A binder for this site on a hemerythrin family protein from a Candidatus Kuenenbacteria bacterium has to cover a chemically mixed helical surface, where leucine, alanine and aromatic side chains lie among acidic and basic ones. The problem is to bury the nonpolar patches without leaving nearby charges unsatisfied. All structures and binding effects here are computed, and none has been measured.

Target sequence: MPISWSDDWSVNVKEIDAQHQTFLKILASIAELLYRPERAEELDDLMRQLESYMLYHFATEERYFDEFDYELAEEHKAEHRDLAAQVLKYKTRYKSEGDSILPEVIDFLEDWLVDHLATQDKKYTRCFNEHGLF

Starting sequence of the 72-residue minibinder: QEISPKEFFKENFPEMKDVAIDRLKDEAKKNSPEFQEMVEKALKEFEENDDDDEEAFKALLYLLLFGGQDSQ

Predicted starting complex, target first:
Amino acid sequence: MPISWSDDWSVNVKEIDAQHQTFLKILASIAELLYRPERAEELDDLMRQLESYMLYHFATEERYFDEFDYELAEEHKAEHRDLAAQVLKYKTRYKSEGDSILPEVIDFLEDWLVDHLATQDKKYTRCFNEHGLF
Amino acid sequence: QEISPKEFFKENFPEMKDVAIDRLKDEAKKNSPEFQEMVEKALKEFEENDDDDEEAFKALLYLLLFGGQDSQ
Repeated sequence: MPISWSDDWSVNVKEIDAQHQTFLKILASIAELLYRPERAEELDDLMRQLESYMLYHFATEERYFDEFDYELAEEHKAEHRDLAAQVLKYKTRYKSEGDSILPEVIDFLEDWLVDHLATQDKKYTRCFNEHGLF
Repeated sequence: QEISPKEFFKENFPEMKDVAIDRLKDEAKKNSPEFQEMVEKALKEFEENDDDDEEAFKALLYLLLFGGQDSQ
């Protein structure tokens, strides 16, 4: 089943919640296209957009971590780098193996994102809100 | 109706670009001369290859994520 947004994942910051929801929508779109193999060009397009959006989203969060001197910034940034490194490995495999790896990639990204939203992202809500970001 | 990721990227790319460039310049100031040189080269190449190059933009973002850290 495609993953969908849960209000339990809100970090009480409008910009960030919207980005999390967009990230989830991109993942869901890719997951739906996996059942339509004749749409390979559209699938490749969405995978590129997923990567771009992931990087943009991490840069947004990390800008606020630096601006607000978030106490757990380094731990959180390390988690972002770990995912980015794994995405680069998947890109290499995608070039040689093609669409066959995408169910593995999507399952990994969905699991990672849900865990990240429910744990690491929840930790910065107080810091961001105390600095006036809602 | 669902917002297409392609439409979102297109509509937000100018702001995303400006944020990434500003962040890279700030991170370069905090880092070694070698990293500063890498950032200057990457920004020059990005500007010379037309600002709409999605692959060049992603390279800048990866540099931002990894470039401010000691090697693993």

The binder meets the target mainly through its first and third helices. Each candidate carries substitutions in the binder and is compared with the parent sequence, the best design up to that point.

## Candidate 1

E2A, F8W, E27K and L65R are made together. Binder Phe8 rests against target Tyr53 and Leu65 against target Phe58, while Glu27 lies near the like-charged target Asp66 and Glu2 has no stable partner. Predicted binding is reduced, and no reliable pose emerges. Placing a charge at the nonpolar contact of position 65 is one possible cause.

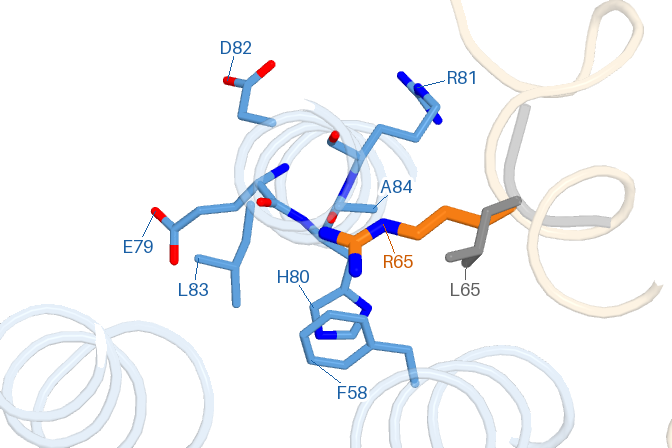
L65R overlaid on the parent pose near target Phe58, Arg81 and Ala84, with the old side chain gray, the new one orange and target residues blue. Throughout, dashed lines are the polar contacts of just the one model drawn; the text counts only contacts that most of the models share.

## Candidate 2

F8I, L61V and Y62L alter binder residues that touch target Tyr53 (position 8), Leu55 (61), and Glu51, Leu55, Ala84 and Leu88 (62). This candidate is expected to be a weaker binder, and its placement is uncertain. All three side chains shrink, and Leu62 cannot reproduce the tyrosine's hydrogen bond to target Glu51; either change could contribute.

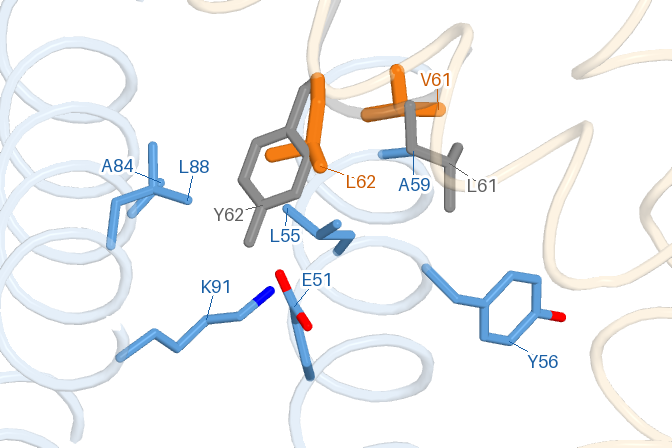
Y62L and L61V near target Glu51, Leu55 and Leu88.

## Candidate 3

The substitutions are K6S, R23Y, D53S and F66E. Binder Arg23 forms a salt bridge with target Asp66, and Phe66 covers target Arg81, Ala84 and Ala85; Lys6 grazes target Gln49, and Asp53 has no lasting contact. Predicted binding is reduced. No dependable pose is found, but losing a charge pair and putting a carboxylate over alanines are both plausible costs.

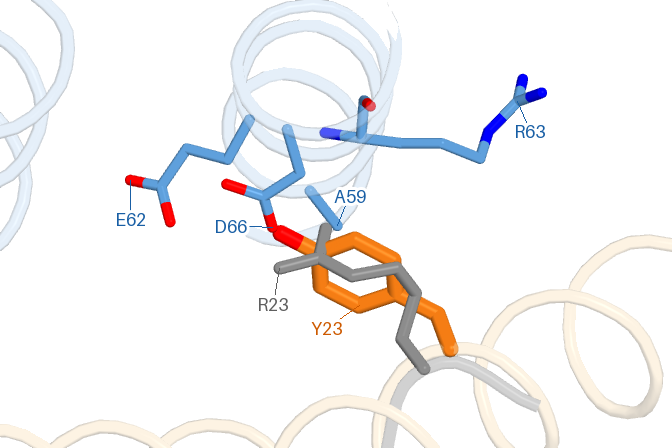
R23Y overlaid on the parent pose beside target Glu62, Arg63 and Asp66.

## Candidate 4

K6S, V19F and D70A change peripheral positions: binder Lys6 brushes target Gln49, Val19 just reaches target Arg63, and loop residue Asp70 has no steady partner. Predicted binding is improved, and all three are carried forward. Phe19 now spans target Tyr56, Ala59, Thr60 and Arg63, whereas Ser6 and Ala70 make little or no contact. The ring probably fills space that valine leaves open, although its effect is not isolated.

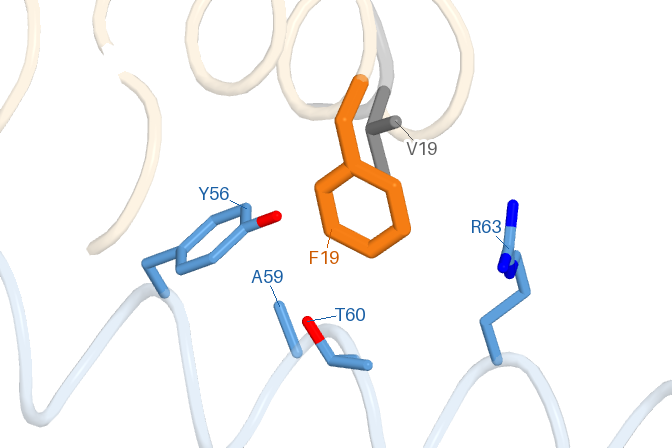
V19F with target Tyr56, Ala59, Thr60 and Arg63.

## Candidate 5

E55W replaces a third-helix glutamate that only skims target Arg48. The result is expected to be a weaker binder. Without a trustworthy pose the cause is unclear, though an acid may suit this basic neighbor better than a bulky ring does.

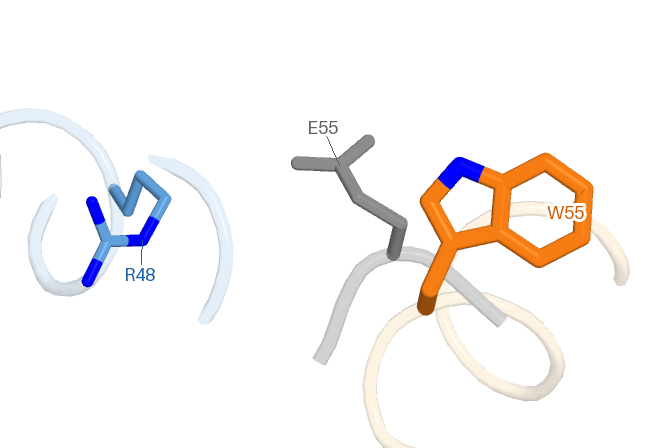
E55W beside target Arg48.

## Candidate 6

M16N is paired with Q72S. Binder Met16 lies against target Tyr56, and the terminal Gln72 has no regular contact. Predicted binding is reduced. Asn16 still touches target Tyr56 and adds a hydrogen bond to it, while the backbone of binder Leu65 loses its bond to target Arg81. A short amide may be a poor exchange for methionine's nonpolar surface.

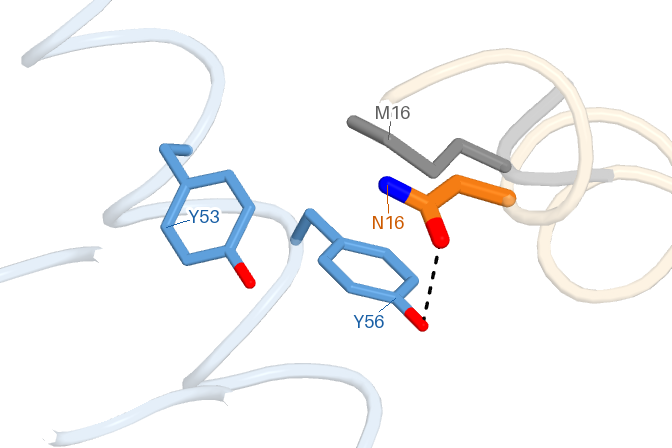
M16N with target Tyr53 and Tyr56.

## Candidate 7

E2Q, M16F and E55Y act on binder Glu2, which in this parent sequence forms a salt bridge with target Lys25, on Met16 against target Tyr56, and on Glu55 at the edge of target Arg48. A weaker binder is expected, with no well-defined pose. The lost charge pair or either rigid ring could be responsible.

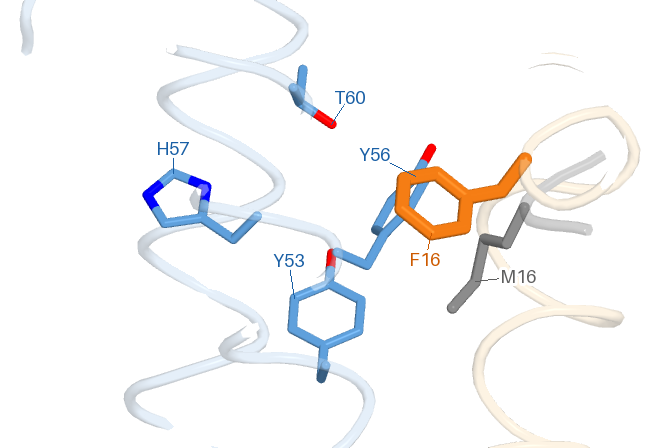
M16F overlaid on the parent pose near target Tyr53, Tyr56 and Thr60.

## Candidate 8

F57Y, K58S, L61V and Y62I all fall on the third helix. Binder Phe57 touches target Ser52, Leu61 touches target Leu55 and Tyr56, and Lys58 and Tyr62 both make polar bonds to target Glu51. Predicted binding is greatly reduced. No credible pose results, perhaps because three side chains shrink and both bonds to target Glu51 are removed at once.

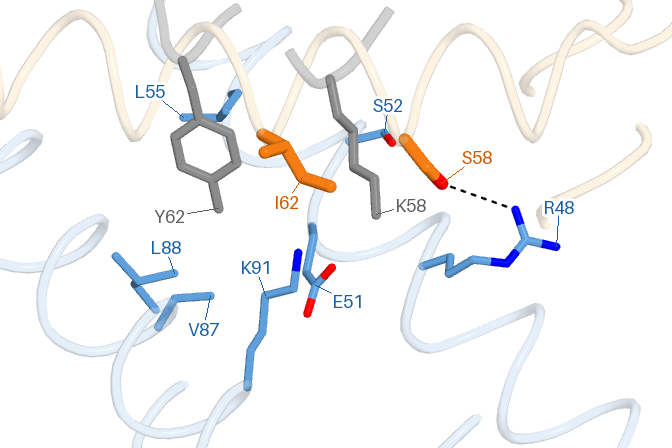
K58S and Y62I near target Glu51, Ser52, Leu55 and Leu88.

## Candidate 9

F9M and R23P change the first helix, where binder Phe9 sits against target Gln49 and Ser52, and Arg23 pairs with target Asp66. The candidate is expected to be a much weaker binder and cannot be placed with confidence. Proline lacks both the charge and the backbone NH that a helix uses, making it the likelier culprit.

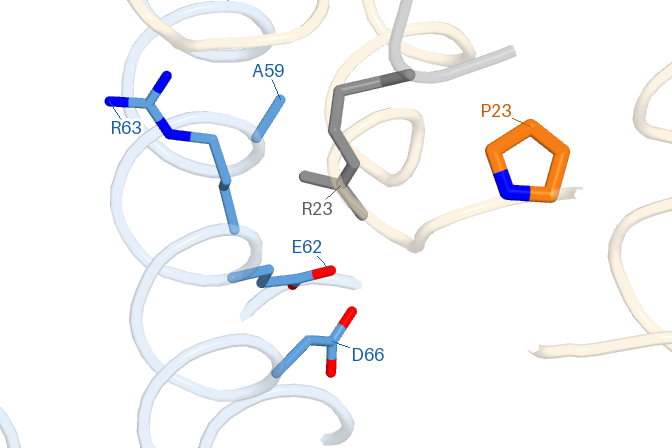
R23P overlaid on the parent pose near target Arg63 and Asp66.

## Candidate 10

Y62R replaces the binder tyrosine that hydrogen-bonds to target Glu51 and lies against target Leu55 and Leu88. Predicted binding is improved, and Arg62 joins the parent sequence. It forms a salt bridge with target Glu51, while binder Phe66 takes up contact with target Leu55. The charge pair appears to outweigh the lost aromatic packing and the closeness of target Lys91.

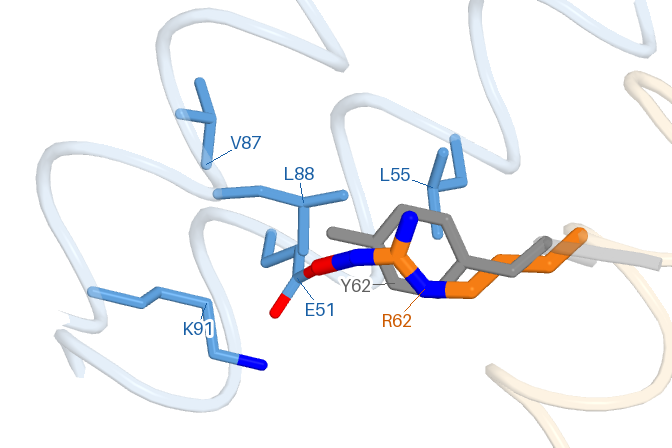
Y62R with target Glu51, Leu55, Leu88 and Lys91.

## Candidate 11

K58N removes a binder lysine that touches target Ser52 and Leu55, pairs with target Glu51 and approaches target Lys91. Predicted binding is essentially unchanged, so the parent sequence stays. Asn58 hydrogen-bonds to target Glu51 and Ser52, and the repulsion from target Lys91 goes, but binder Arg23 loses its salt bridge. Gains and losses seem to cancel, suggesting that position 58 needs no charge.

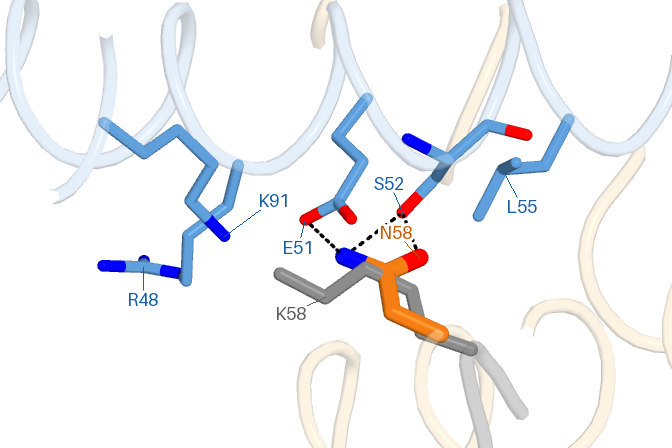
K58N with target Glu51, Ser52 and Lys91.

## Candidate 12

F9R, F19R and L65D place charges at three binder positions. Phe9 meets target Gln49, Ser52 and Tyr53, Phe19 covers the patch around target Tyr56, and Leu65 meets target Leu55, Phe58 and Ala59. Predicted binding is sharply reduced, with no reliable pose. Stripping water from charged groups at these largely uncharged surfaces is probably too costly.

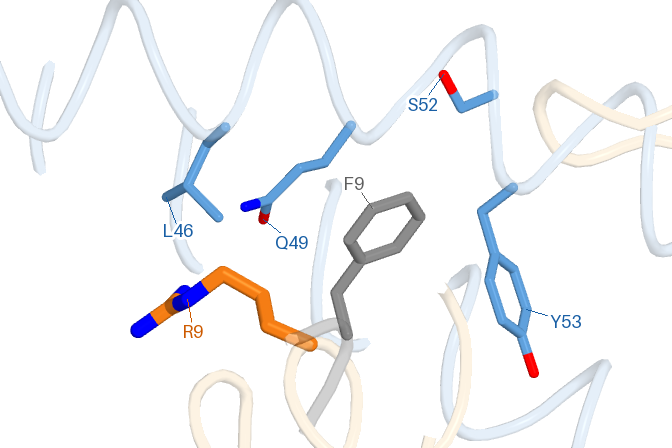
F9R overlaid on the parent pose near target Gln49, Ser52 and Tyr53.

## Candidate 13

M16V alters the methionine lying against target Tyr53 and Tyr56. This alone is expected to give a much weaker binder, and no firm pose is obtained. Valine is short, branched and less favorable in helices. Taken with the asparagine and phenylalanine candidates, this suggests a need for a long, flexible nonpolar chain.

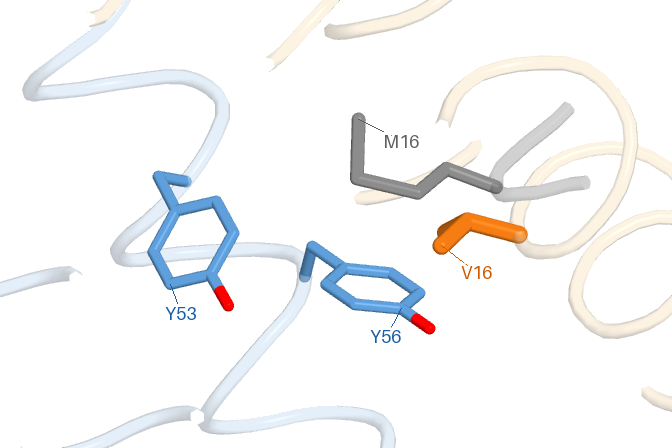
M16V overlaid on the parent pose beside target Tyr53 and Tyr56.

## Candidate 14

L65Q changes the leucine that contacts target Leu55, Phe58 and Ala59 and bonds through its backbone to target Arg81. Predicted binding is reduced. Gln65 touches target Leu55 and Ala84 but gives up the other contacts. As with the arginine and aspartate candidates, the inference is that this patch disfavors polar side chains.

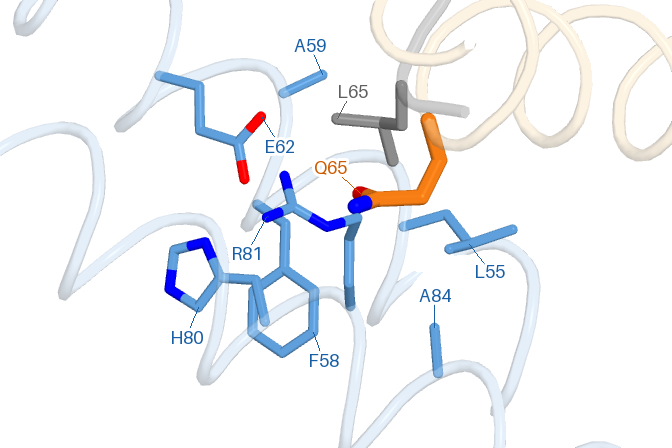
L65Q with target Leu55, Phe58, Ala59, Arg81 and Ala84.

## Candidate 15

L64M substitutes a third-helix leucine in glancing contact with target Ala59. Predicted binding is greatly reduced, and the pose is unresolved. So slight a contact does not explain the result; the leucine may help support the binder's own fold.

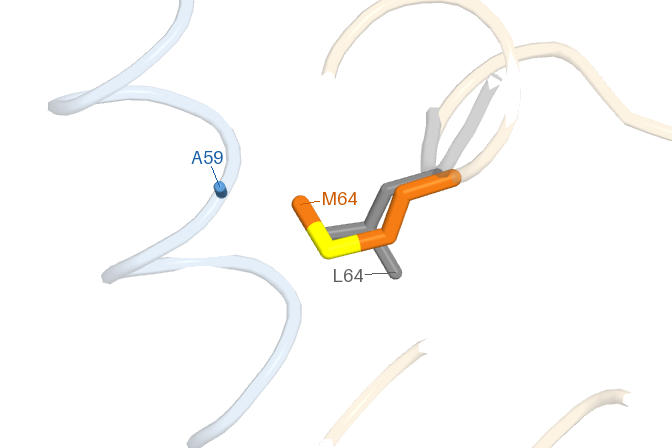
L64M beside target Ala59.

## Candidate 16

K58L and L65I replace the lysine between target Glu51 and Lys91 and the leucine against target Leu55, Phe58 and Ala59. The candidate is expected to be a stronger binder and becomes the parent sequence. Leu58 lies against target Glu51 and Ser52, without the former salt bridge or repulsion. Ile65 retains the leucine's contacts and adds packing against target Arg81. Either may help, since the two are not tested separately.

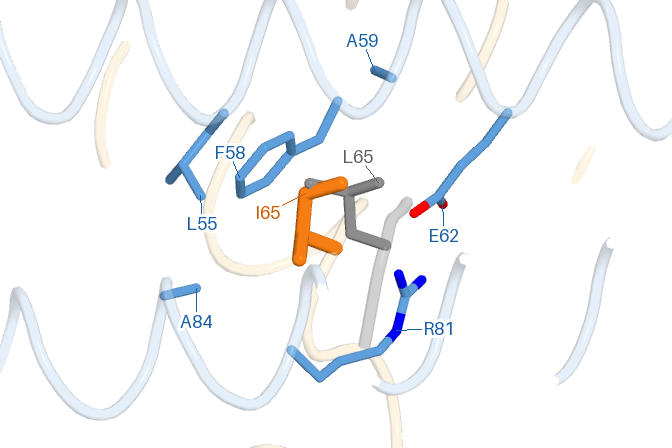
L65I with target Leu55, Phe58, Ala59 and Arg81.

## Candidate 17

F9R, K30Q, E54V and F57Y are combined. Binder Phe9 contacts target Gln49, Ser52 and Tyr53, Lys30 grazes target Asp66, Glu54 pairs with target Arg48, and Phe57 touches target Ser52. Predicted binding is much reduced. Arg9 trades its packing for a salt bridge with target Asp45, Val54 loses the charge pair, Gln30 has no steady contact, and Tyr57 stays on target Ser52. Binder Pro5 also leaves target Ile26 and Ser29, so the new bridge probably cannot repay the combined losses.

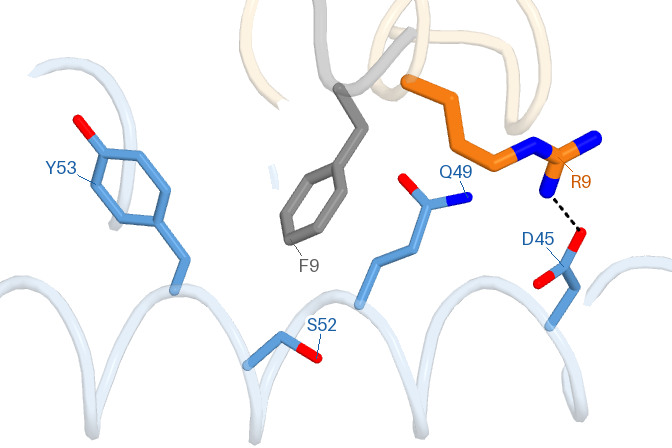
F9R with target Asp45, Gln49, Ser52 and Tyr53.

## Candidate 18

The substitutions are I3L, P5A, F8L and Q69G. Binder Pro5 touches target Ile26, Ser29 and Leu46, and Phe8 touches target Thr22 and Tyr53; in the loops, Gln69 brushes target Arg81 and Ile3 has no stable partner. Predicted binding is improved, and all four are kept. Ala5 remains against target Ile26 and gains a backbone hydrogen bond to target Ser29, Leu8 moves to target Lys25 and Ile26, and binder Asn12 reaches target Tyr53. Leu3 and Gly69 make no lasting contact. The start of the first helix may seat more closely, but no single substitution can be credited.

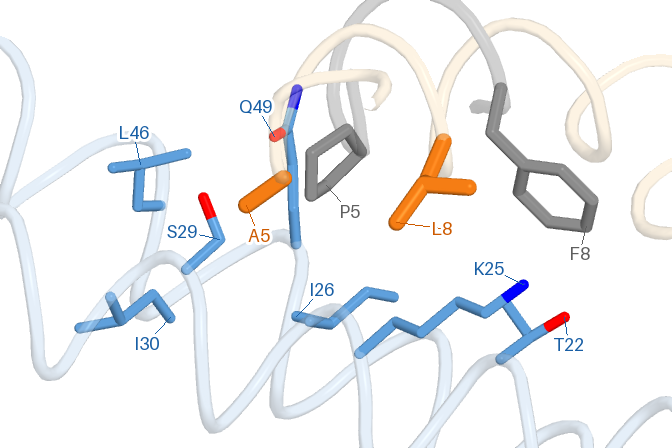
P5A and F8L with target Thr22, Lys25, Ile26 and Ser29.

## What the predictions favor

Candidate 18 is the best design overall. It carries I3L, P5A, K6S, F8L, V19F, K58L, Y62R, L65I, F66 unchanged, Q69G and D70A, its interface is confidently modelled, and its predicted binding is greatly improved over the start.

Final sequence: QELSASELFKENFPEMKDFAIDRLKDEAKKNSPEFQEMVEKALKEFEENDDDDEEAFLALLRLLIFGGGASQ

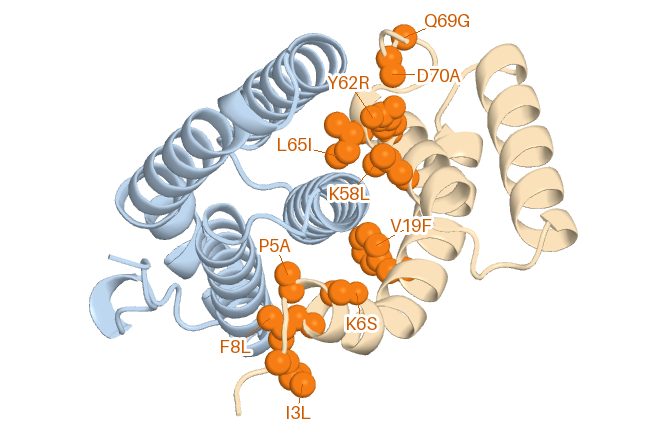
The final complex, with the target pale blue, the binder pale orange and side chains that differ from the start as orange spheres.

The predictions favor a nonpolar core spread over two helices. On the binder's first helix, Ala5 and Leu8 meet target Ile26, Phe9 covers target Gln49 and Ser52, a flexible Met16 lies against target Tyr53 and Tyr56, and an aromatic Phe19 spans target Tyr56, Ala59, Thr60 and Arg63. On the third helix, aliphatic residues at 61, 64 and 65 cover the patch around target Leu55 and Ala59, and Phe66 reaches target Ala84 and Leu88.

Around this core, binder Arg23, Glu54 and Arg62 pair with target Asp66, Arg48 and Glu51, respectively. Position 58 can be uncharged when Arg62 is present. The evidence is most direct for Arg62, Met16, Leu64, Glu55 and a nonpolar residue at 65, each tested by a single substitution.

The predictions disfavor polar or charged side chains at binder positions 16 and 65, valine at 16, methionine at 64 and large rings at 55. On the weaker evidence of combined substitutions, they also argue against charges at 9, 19 and 66, valine at 61, and replacing Arg23.